# Fitting a helical minibinder to a CoA-binding protein

The site on this CoA-binding protein from Bacteroidota poses a problem of mixed chemistry. A short helix presents leucines and a valine, while the nearby loops and strand offer a proline, a tyrosine, exposed backbone and charges of both signs. A binder has to cover the greasy parts without burying polar groups that it cannot satisfy.

Target sequence: MKNTLIVGATPNEDRYANKAAKRLVDAGHTIIPFGIKKGIVCGKKIINLWENFQDIHTVTLYVGPGRQKEYIKKIIEIKPERVIFNPGTENPDFKLQLEKAGIAYEESCTLVLLSLNKY

Starting binder, 92 residues: NEAEEMAGLSEEEKARLRMQRAQEAFLMRLHRAIMRAIRGMSTRDKIRYVKRVYRRVAAMGDSPVVQHALTNLRLFIQYLEEFRAEEEAAAQ

Backbone model:
């Protein structure tokens, strides 16, 4: 079980961040939905103000590099086991900072990882 | 681990699980190769590339591993098209 922080969560069930949350829960993972949109994801209220999240195994990013800037240090401070850059969210500066902090990352589509039992 | 997953399974069930794991490992190698190939491309070019891979895989036949690959490629393409639409909306 991998507790997952979803950065860029949305209540819109047609969007891939929402589909990823559902597939994570179906695979037996817990999720923490975070983002600027208001609503419910898999029965959890989307958190709109950054917290010092505890016991985060994976951070999966659904926001582009420009919007990542304010979260880089915050994500490093919570010390996840890994950060996933979904296609389009890749950020060379963020990757370099993760390397310096000793935090693993990968560039992968979260839904494909789940489909292959490689999450 | 594999030993824990195999505990209590018949020999037929063990063989099926090993085959499933081998197929998943192969498909994961394909996914990683695609991710390496598209690194640095625009979202539009990523879509074009992955659609080309989809067509080549579709031409390989009807086997279960091919169908699983096509399912994953469809998920990937649909995700990228959604992401491109978001980029275009933000640029306006």
């Amino acid at each position: 079980m991998k507790n997952t922080l979803i950065v860029g969560a949305t209540p819109n069930e047609d969007r891939y961040a929402n589909k990823a949350a559902k597939r994570l829960v179906d695979a037996g993972h817990t999720i923490i939905p975070f983002g600027i949109k208001k609503g419910i994801v898999c029965g959890k209220k989307i958190i709109n103000l950054w917290e010092n999240f505890q016991d985060i195994h994976t951070v999966t990013l659904y926001v582009g590099p420009g919007r990542q800037k304010e979260y880089i240090k915050k994500i490093i401070e919570i010390k996840p086991e890994r950060v996933i850059f979904n296609p389009g969210t890749e950020n060379p500066d963020f990757k370099l900072q993760l390397e310096k902090a000793g935090i693993a990352y990968e560039e992968s589509c979260t839904l494909v990882l789940l489909s292959l039992n490689k999450y | 681990n594999e030993a824990e997953e195999m505990a209590g399974l018949s020999e037929e069930e063990k063989a099926r699980l090993r085959m499933q794991r081998a197929q998943e490992a192969f498909l994961m190698r394909l996914h990683r190769a695609i991710m390496r190939a598209i690194r640095g491309m625009s979202t539009r070019d990523k879509i074009r590339y992955v659609k080309r891979v989809y067509r080549r895989v579709a031409a390989m036949g009807d086997s279960p591993v091919v169908q699983h690959a096509l399912t994953n490629l469809r998920l990937f393409i649909q995700y990228l098209e959604e992401f491109r639409a978001e980029e275009e909306a933000a640029a306006q």

All structures and binding effects here are computed, and would need experiments to confirm them.

The starting binder lays helix 2 along the target's Leu113 and Leu116, and runs helix 4 from the target's Ser115 past Pro87 to Arg15 and Tyr16. Every edit is in the binder, and each design is made from the running best and compared with it.

## Y79E and F83R

All told, the Y79E/F83R variant is predicted to bind more strongly, and it becomes the running best. On helix 4, Tyr79 touched the target's Tyr16, Tyr62, Asn86 and Pro87, hydrogen-bonding to the Pro87 backbone; Glu79 touches only Tyr16. Arg83 keeps Phe83's contact with target Gly88 but loses Thr89. Meanwhile, binder Leu75 and Leu80 reach target Leu111 and Pro87. Removing the rings may let the helix settle differently, but neither edit can be credited alone.

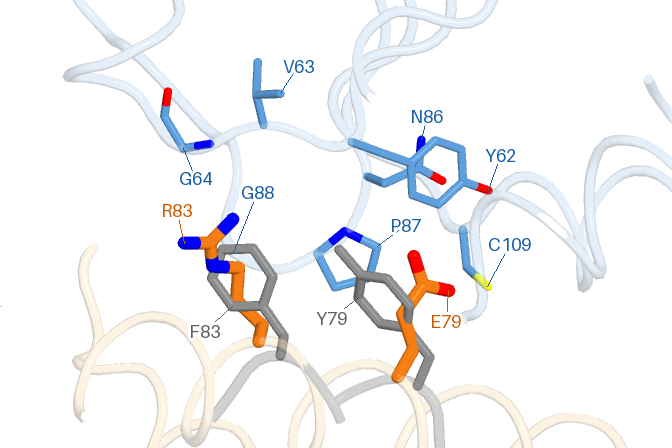
Y79E and F83R near target Tyr62, Asn86, Pro87 and Gly88, with old side chains gray, new ones orange and target residues blue. Only one of the repeated predictions is pictured each time, with dashes for its possible hydrogen bonds; some don't hold up in repeat predictions, and the text doesn't count them.

## Q78R and E82M

Q78R with E82M is a large predicted setback. On helix 4, Gln78 hydrogen-bonded to the target's Tyr16 and Glu82 to its backbone. Arg78 only grazes target Asp14, and Met82 lies against Asp14 and Arg15. Losing both bonds to Tyr16 is a plausible cause.

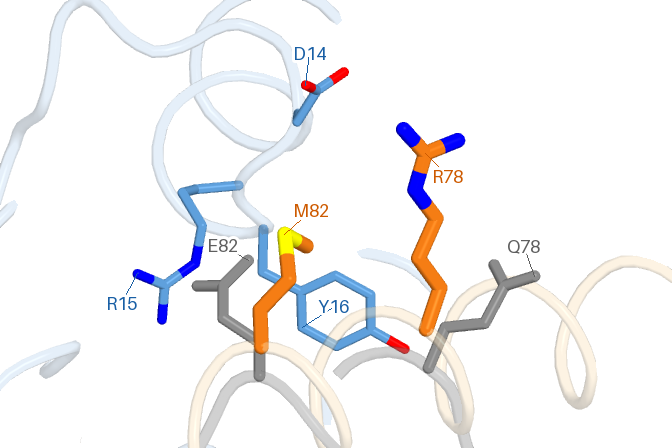
Q78R and E82M beside target Asp14, Arg15 and Tyr16.

## L27F and R83F

Once L27F and R83F are adopted, predicted binding is far looser. Leu27 on helix 2 rested against the target's Leu116, and Arg83 against Gly88. The variant cannot be placed reliably on the target, so there are no new contacts to interpret.

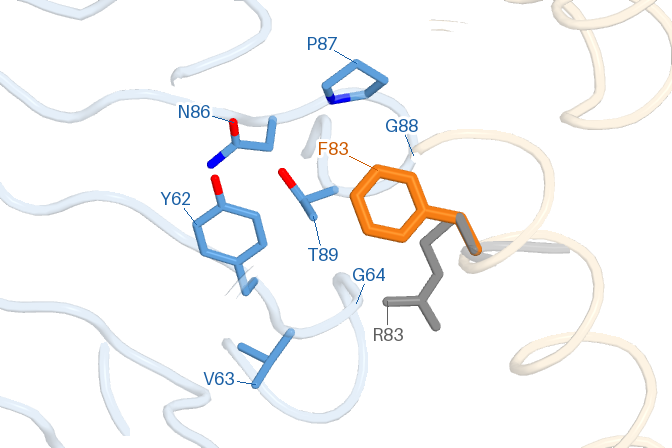
R83F, overlaid on the earlier design's pose, near target Pro87, Gly88 and Thr89.

## E82Q and R83K

The E82Q/R83K variant is expected to bind much more weakly. Gln82 still touches the target's Arg15 and Tyr16, but lacks the charge and the backbone hydrogen bond. Lys83 still reaches target Gly88. Conservative as they look, these edits remove a carboxylate and a guanidinium, and either could matter.

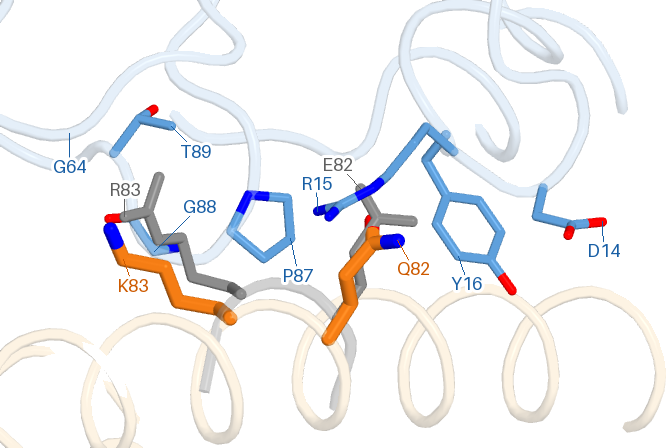
E82Q and R83K with target Arg15, Tyr16 and Gly88.

## K46N and E82D

The prediction for K46N with E82D is a large setback. Asn46 on helix 3 loses the lysine's salt bridge to the target's Glu90 and finds no lasting partner. Asp82 keeps the bond to the target's Tyr16 backbone and adds a salt bridge to Arg15, so suspicion falls on position 46.

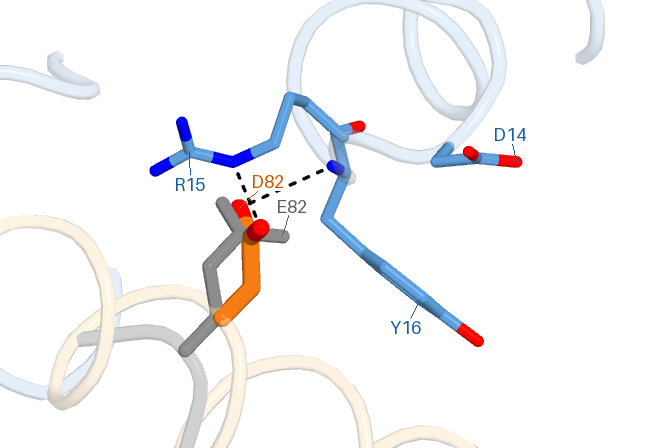
E82D beside target Asp14, Arg15 and Tyr16.

## L27K and E82Y

With L27K and E82Y, the modelled binder holds far more loosely. Lys27 still touches the target's Leu116, but brings a charge to a greasy surface. Tyr82 hydrogen-bonds to target Asp14 and gives up Tyr16. Both ends of the interface change, so the cost cannot be apportioned.

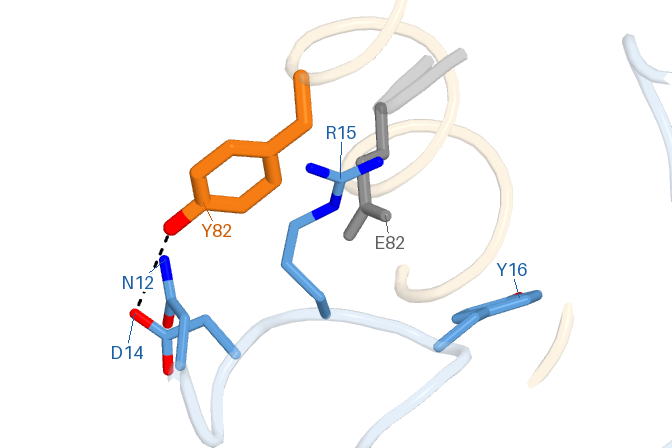
E82Y near target Asp14, Arg15 and Tyr16.

## L27Y and L80P

Overall, L27Y with L80P weakens predicted binding. Tyr27 adds target Val112 to its Leu116 contact, and Pro80 adds Gly88 to Pro87. However, binder Glu24 and Met28 lose contacts with the target helix. Proline also lacks the backbone NH that a helix relies on, and may distort helix 4.

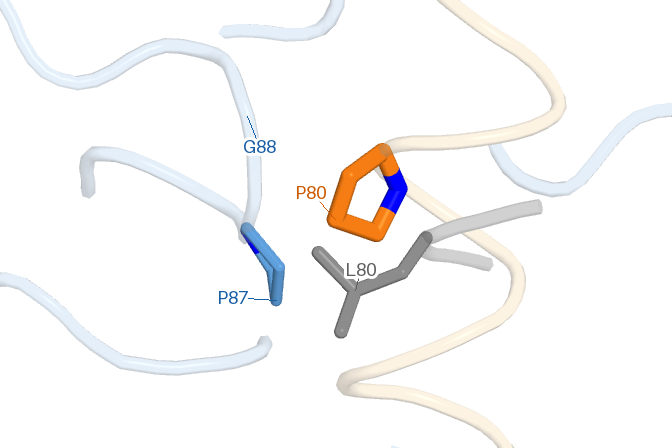
L80P against target Pro87 and Gly88.

## N72F and L75Y

N72F with L75Y is a large computed setback. On helix 4, Asn72 touched the target's Val112 and hydrogen-bonded to Ser115, while Leu75 met Leu111. No dependable binding arrangement emerges for the variant. Two rings a turn apart may be too bulky here.

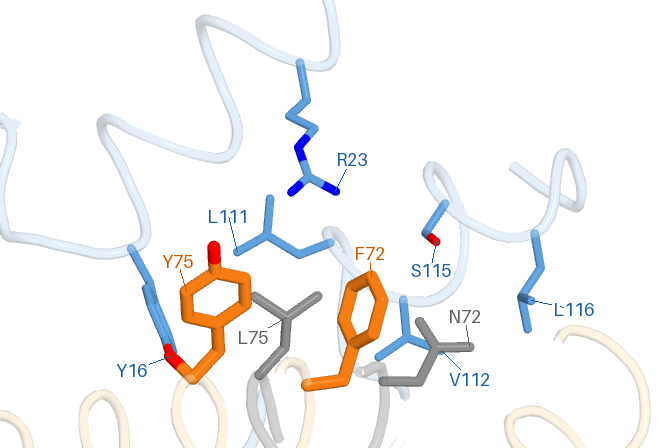
N72F and L75Y near target Leu111, Val112 and Ser115.

## L75K

Once L75K is in place, the binder is predicted to hold more loosely. Leu75's contact with the target's Leu111 disappears, and the lysine sits close to target Arg23. Trading a hydrophobic contact for repulsion between positive charges probably explains the loss.

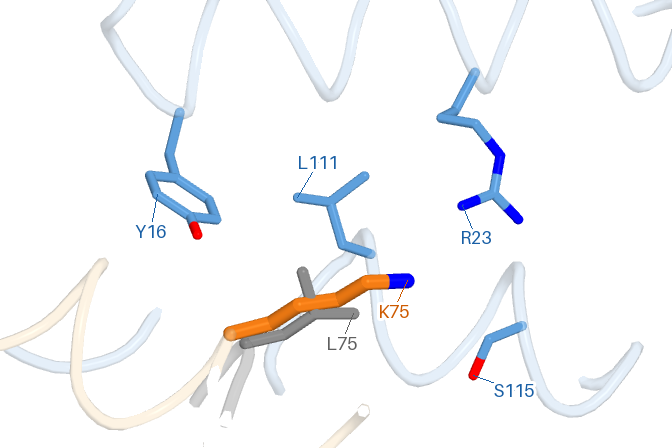
L75K with target Arg23 and Leu111.

## R21H and E82K

The R21H/E82K variant binds far more weakly in the model. Arg21 on helix 2 only brushed the target's Asn117, whereas Glu82 lay against Arg15 and Tyr16. The new complex is too uncertain to read, though a lysine beside target Arg15 would be expected to repel it.

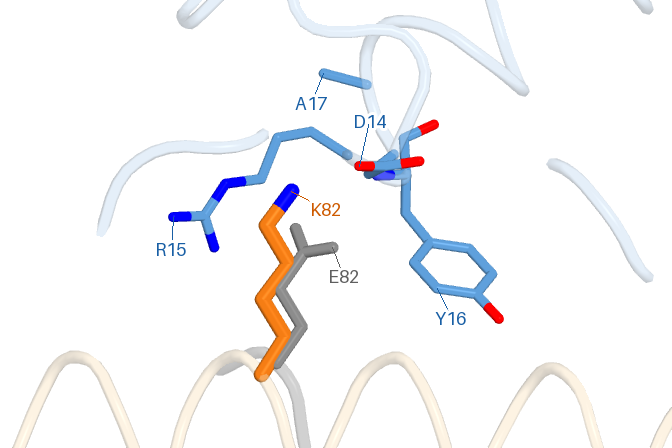
E82K, overlaid on the earlier design's pose, near target Arg15 and Tyr16.

## R83Q

R83Q alone is a large predicted setback. The glutamine keeps the contact with the target's Gly88 and even hydrogen-bonds to its backbone, so the contacts do not explain the result. Arginine's charge or reach may contribute something they miss.

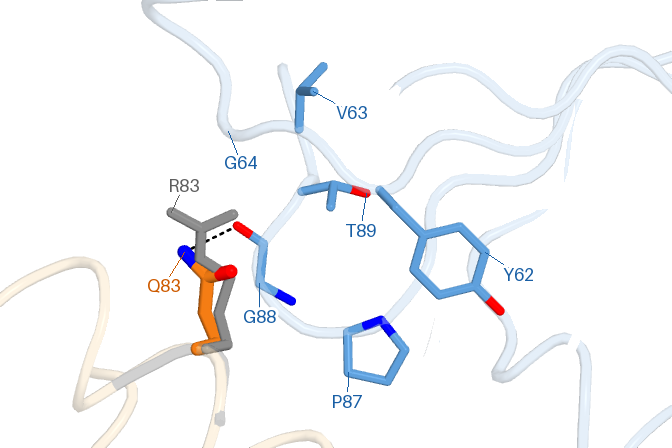
R83Q near target Pro87, Gly88 and Thr89.

## H68F

With H68F, computed binding is much looser. His68 on helix 4 hydrogen-bonded to the target's Ser115 and touched Leu116; phenylalanine merely leans on Ser115. Binder Glu24, Met28 and Asn72 also lose contacts with the target helix, suggesting a disturbance wider than one hydrogen bond.

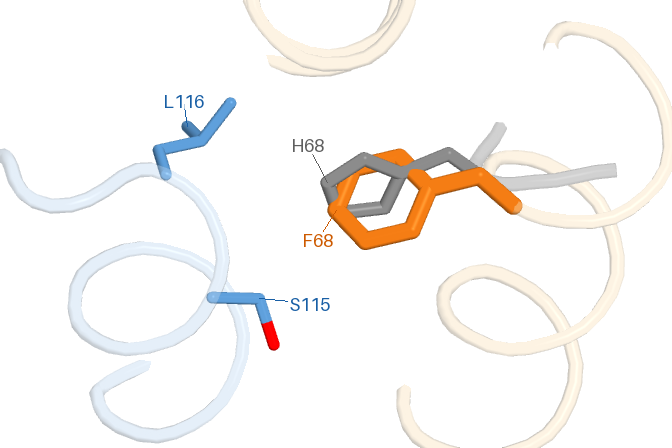
H68F beside target Ser115 and Leu116.

## E24D and E82D

All told, the E24D/E82D variant is predicted to bind about the same, and is not kept. Asp24 on helix 2 retains the target's Leu116 but loses the hydrogen bond to Asn117. Asp82 again engages target Arg15 and the Tyr16 backbone. Either acid seems workable at 82, which further implicates K46N in the earlier pairing.

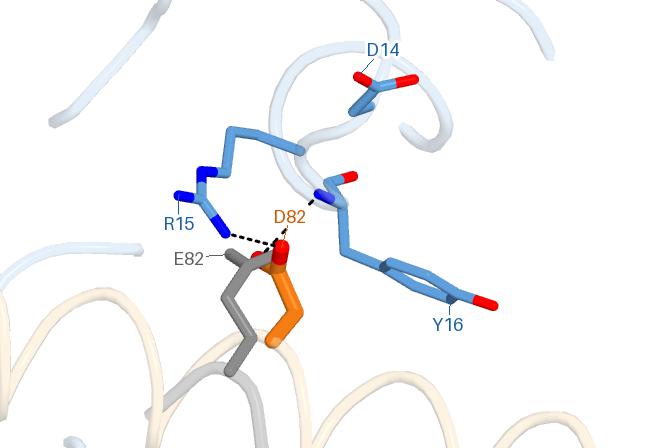
E82D with target Asp14, Arg15 and Tyr16.

## E24V and E82K

E24V with E82K is a large setback in the calculation. Valine cannot make Glu24's hydrogen bond to the target's Asn117, and lysine reverses the charge beside Arg15. No trustworthy placement is found. That has now happened with both Lys82 variants, pointing to the reversal without isolating it.

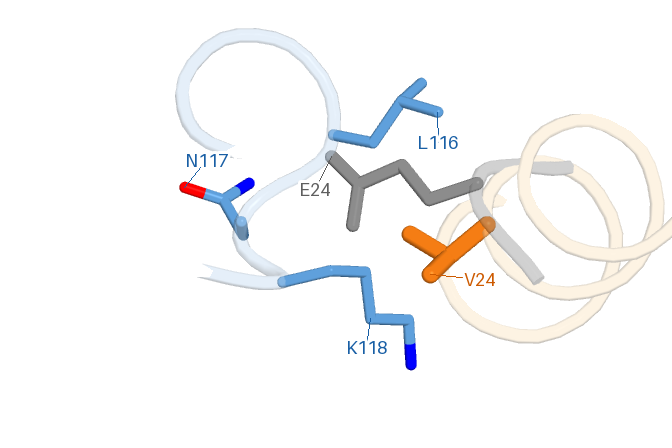
E24V, overlaid on the earlier design's pose, near target Leu116, Asn117 and Lys118.

## R39W and E79N

Adopting R39W and E79N makes predicted binding far looser. Arg39, in a binder loop, formed a salt bridge with the target's Glu107 despite nearby Lys95; tryptophan offers only a hydrogen bond. Asn79 keeps target Tyr16 and adds a bond to the Pro87 backbone. The lost salt bridge is the likelier cause.

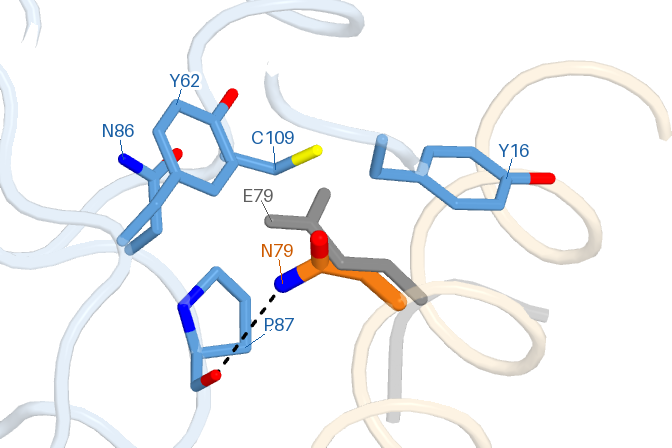
E79N near target Tyr16, Asn86 and Pro87.

## Q20L

The Q20L variant is expected to bind essentially no differently, and the running best stands. Gln20 on helix 2 just skimmed the target's Asn117, and leucine makes no consistent contact. This position appears to lie beyond the useful interface.

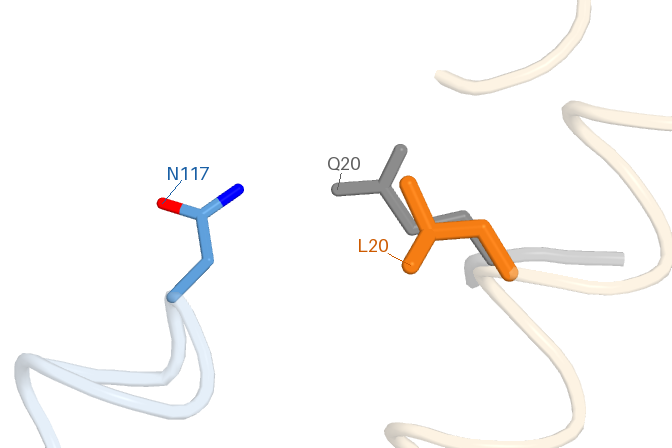
Q20L near target Asn117.

## R32Q and E79I

R32Q with E79I is a predicted improvement and becomes the running best. Position 32 on helix 2 has no persistent target contact before or after. Ile79 keeps the target's Tyr16 and adds Pro87, placing hydrocarbon against both rings where there was a carboxylate. That is the more visible explanation, though R32Q may contribute.

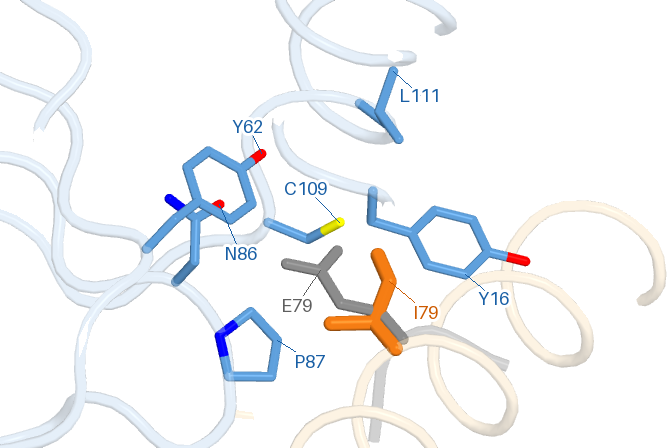
E79I among target Tyr16, Pro87, Cys109 and Leu111.

## N72I

Once N72I is adopted, the binder is predicted to hold more tightly, and this becomes the running best. Isoleucine gives up the hydrogen bond to the target's Ser115 but stays against Val112, a natural partner for an aliphatic side chain. Binder His31, Met35 and Leu75 gain target Leu113, Pro87 and Cys109 respectively, although His31 no longer nestles against Cys109. Better hydrophobic packing seems to outweigh the lost bond.

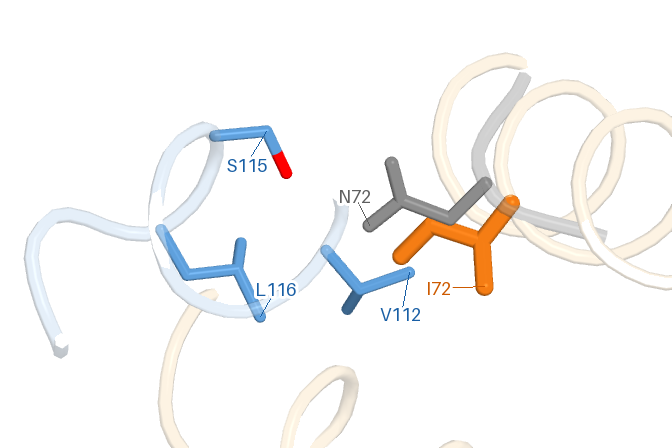
N72I beside target Val112, Ser115 and Leu116.

## L80F

The L80F variant binds more weakly in the model and is set aside. Phe80 touches the target's Pro87 as leucine did, but binder Ile79, Glu82 and Arg83 lose packing against Pro87, Tyr16 and Gly88 respectively. The larger ring may prop helix 4 away from the surface.

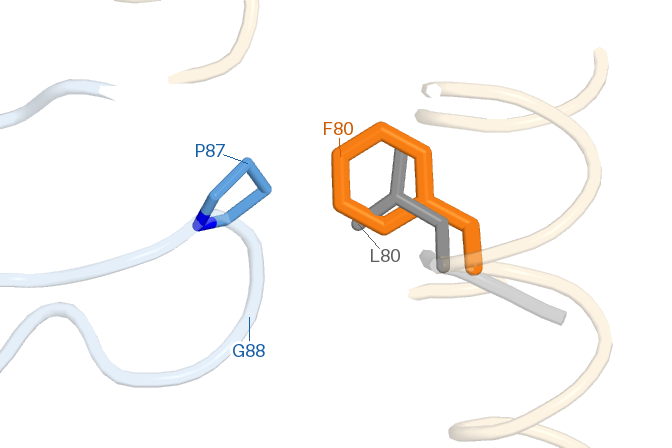
L80F against target Pro87 and Gly88.

## What this target wants from a binder

The best design overall carries R32Q, N72I, Y79I and F83R. Its interface is modelled with confidence, and it is predicted to bind far better than the start.

Final binder: NEAEEMAGLSEEEKARLRMQRAQEAFLMRLHQAIMRAIRGMSTRDKIRYVKRVYRRVAAMGDSPVVQHALTILRLFIQILEERRAEEEAAAQ

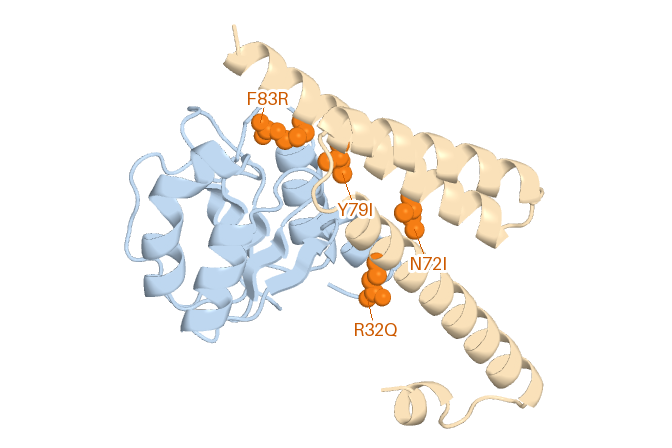
The final complex, with the target pale blue, the binder pale orange and side chains that differ from the start as orange spheres.

The predictions favor an aliphatic face on helix 4: Ile72 against the target's Val112, Leu75 against Tyr16, Cys109 and Leu111, Ile79 against Tyr16 and Pro87, and Leu80 against Pro87. Binder Phe76 also covers Pro87. On helix 2, Leu27 and Met28 cover target Leu116, His31 bonds to the Cys109 backbone and Met35 reaches Pro87. Of these helix 2 residues only Leu27 was varied, always with a second edit.

Around this core, the predictions favor matched polar groups: an acid at binder position 82 for the target's Arg15 and Tyr16 backbone, Gln78 for Tyr16, Arg39 for Glu107 and Lys46 for Glu90. That evidence comes from paired edits. Single edits support arginine over glutamine at 83, and histidine over phenylalanine at 68, although His68 is not among the final contacts.

The predictions disfavor positive charge at 75 and probably 82, an aromatic ring or probably proline at 80, and rings at 72 and 75 together. An added hydrogen bond guarantees nothing here, and a side chain that fits its neighbors tends to fare better than a bulkier one.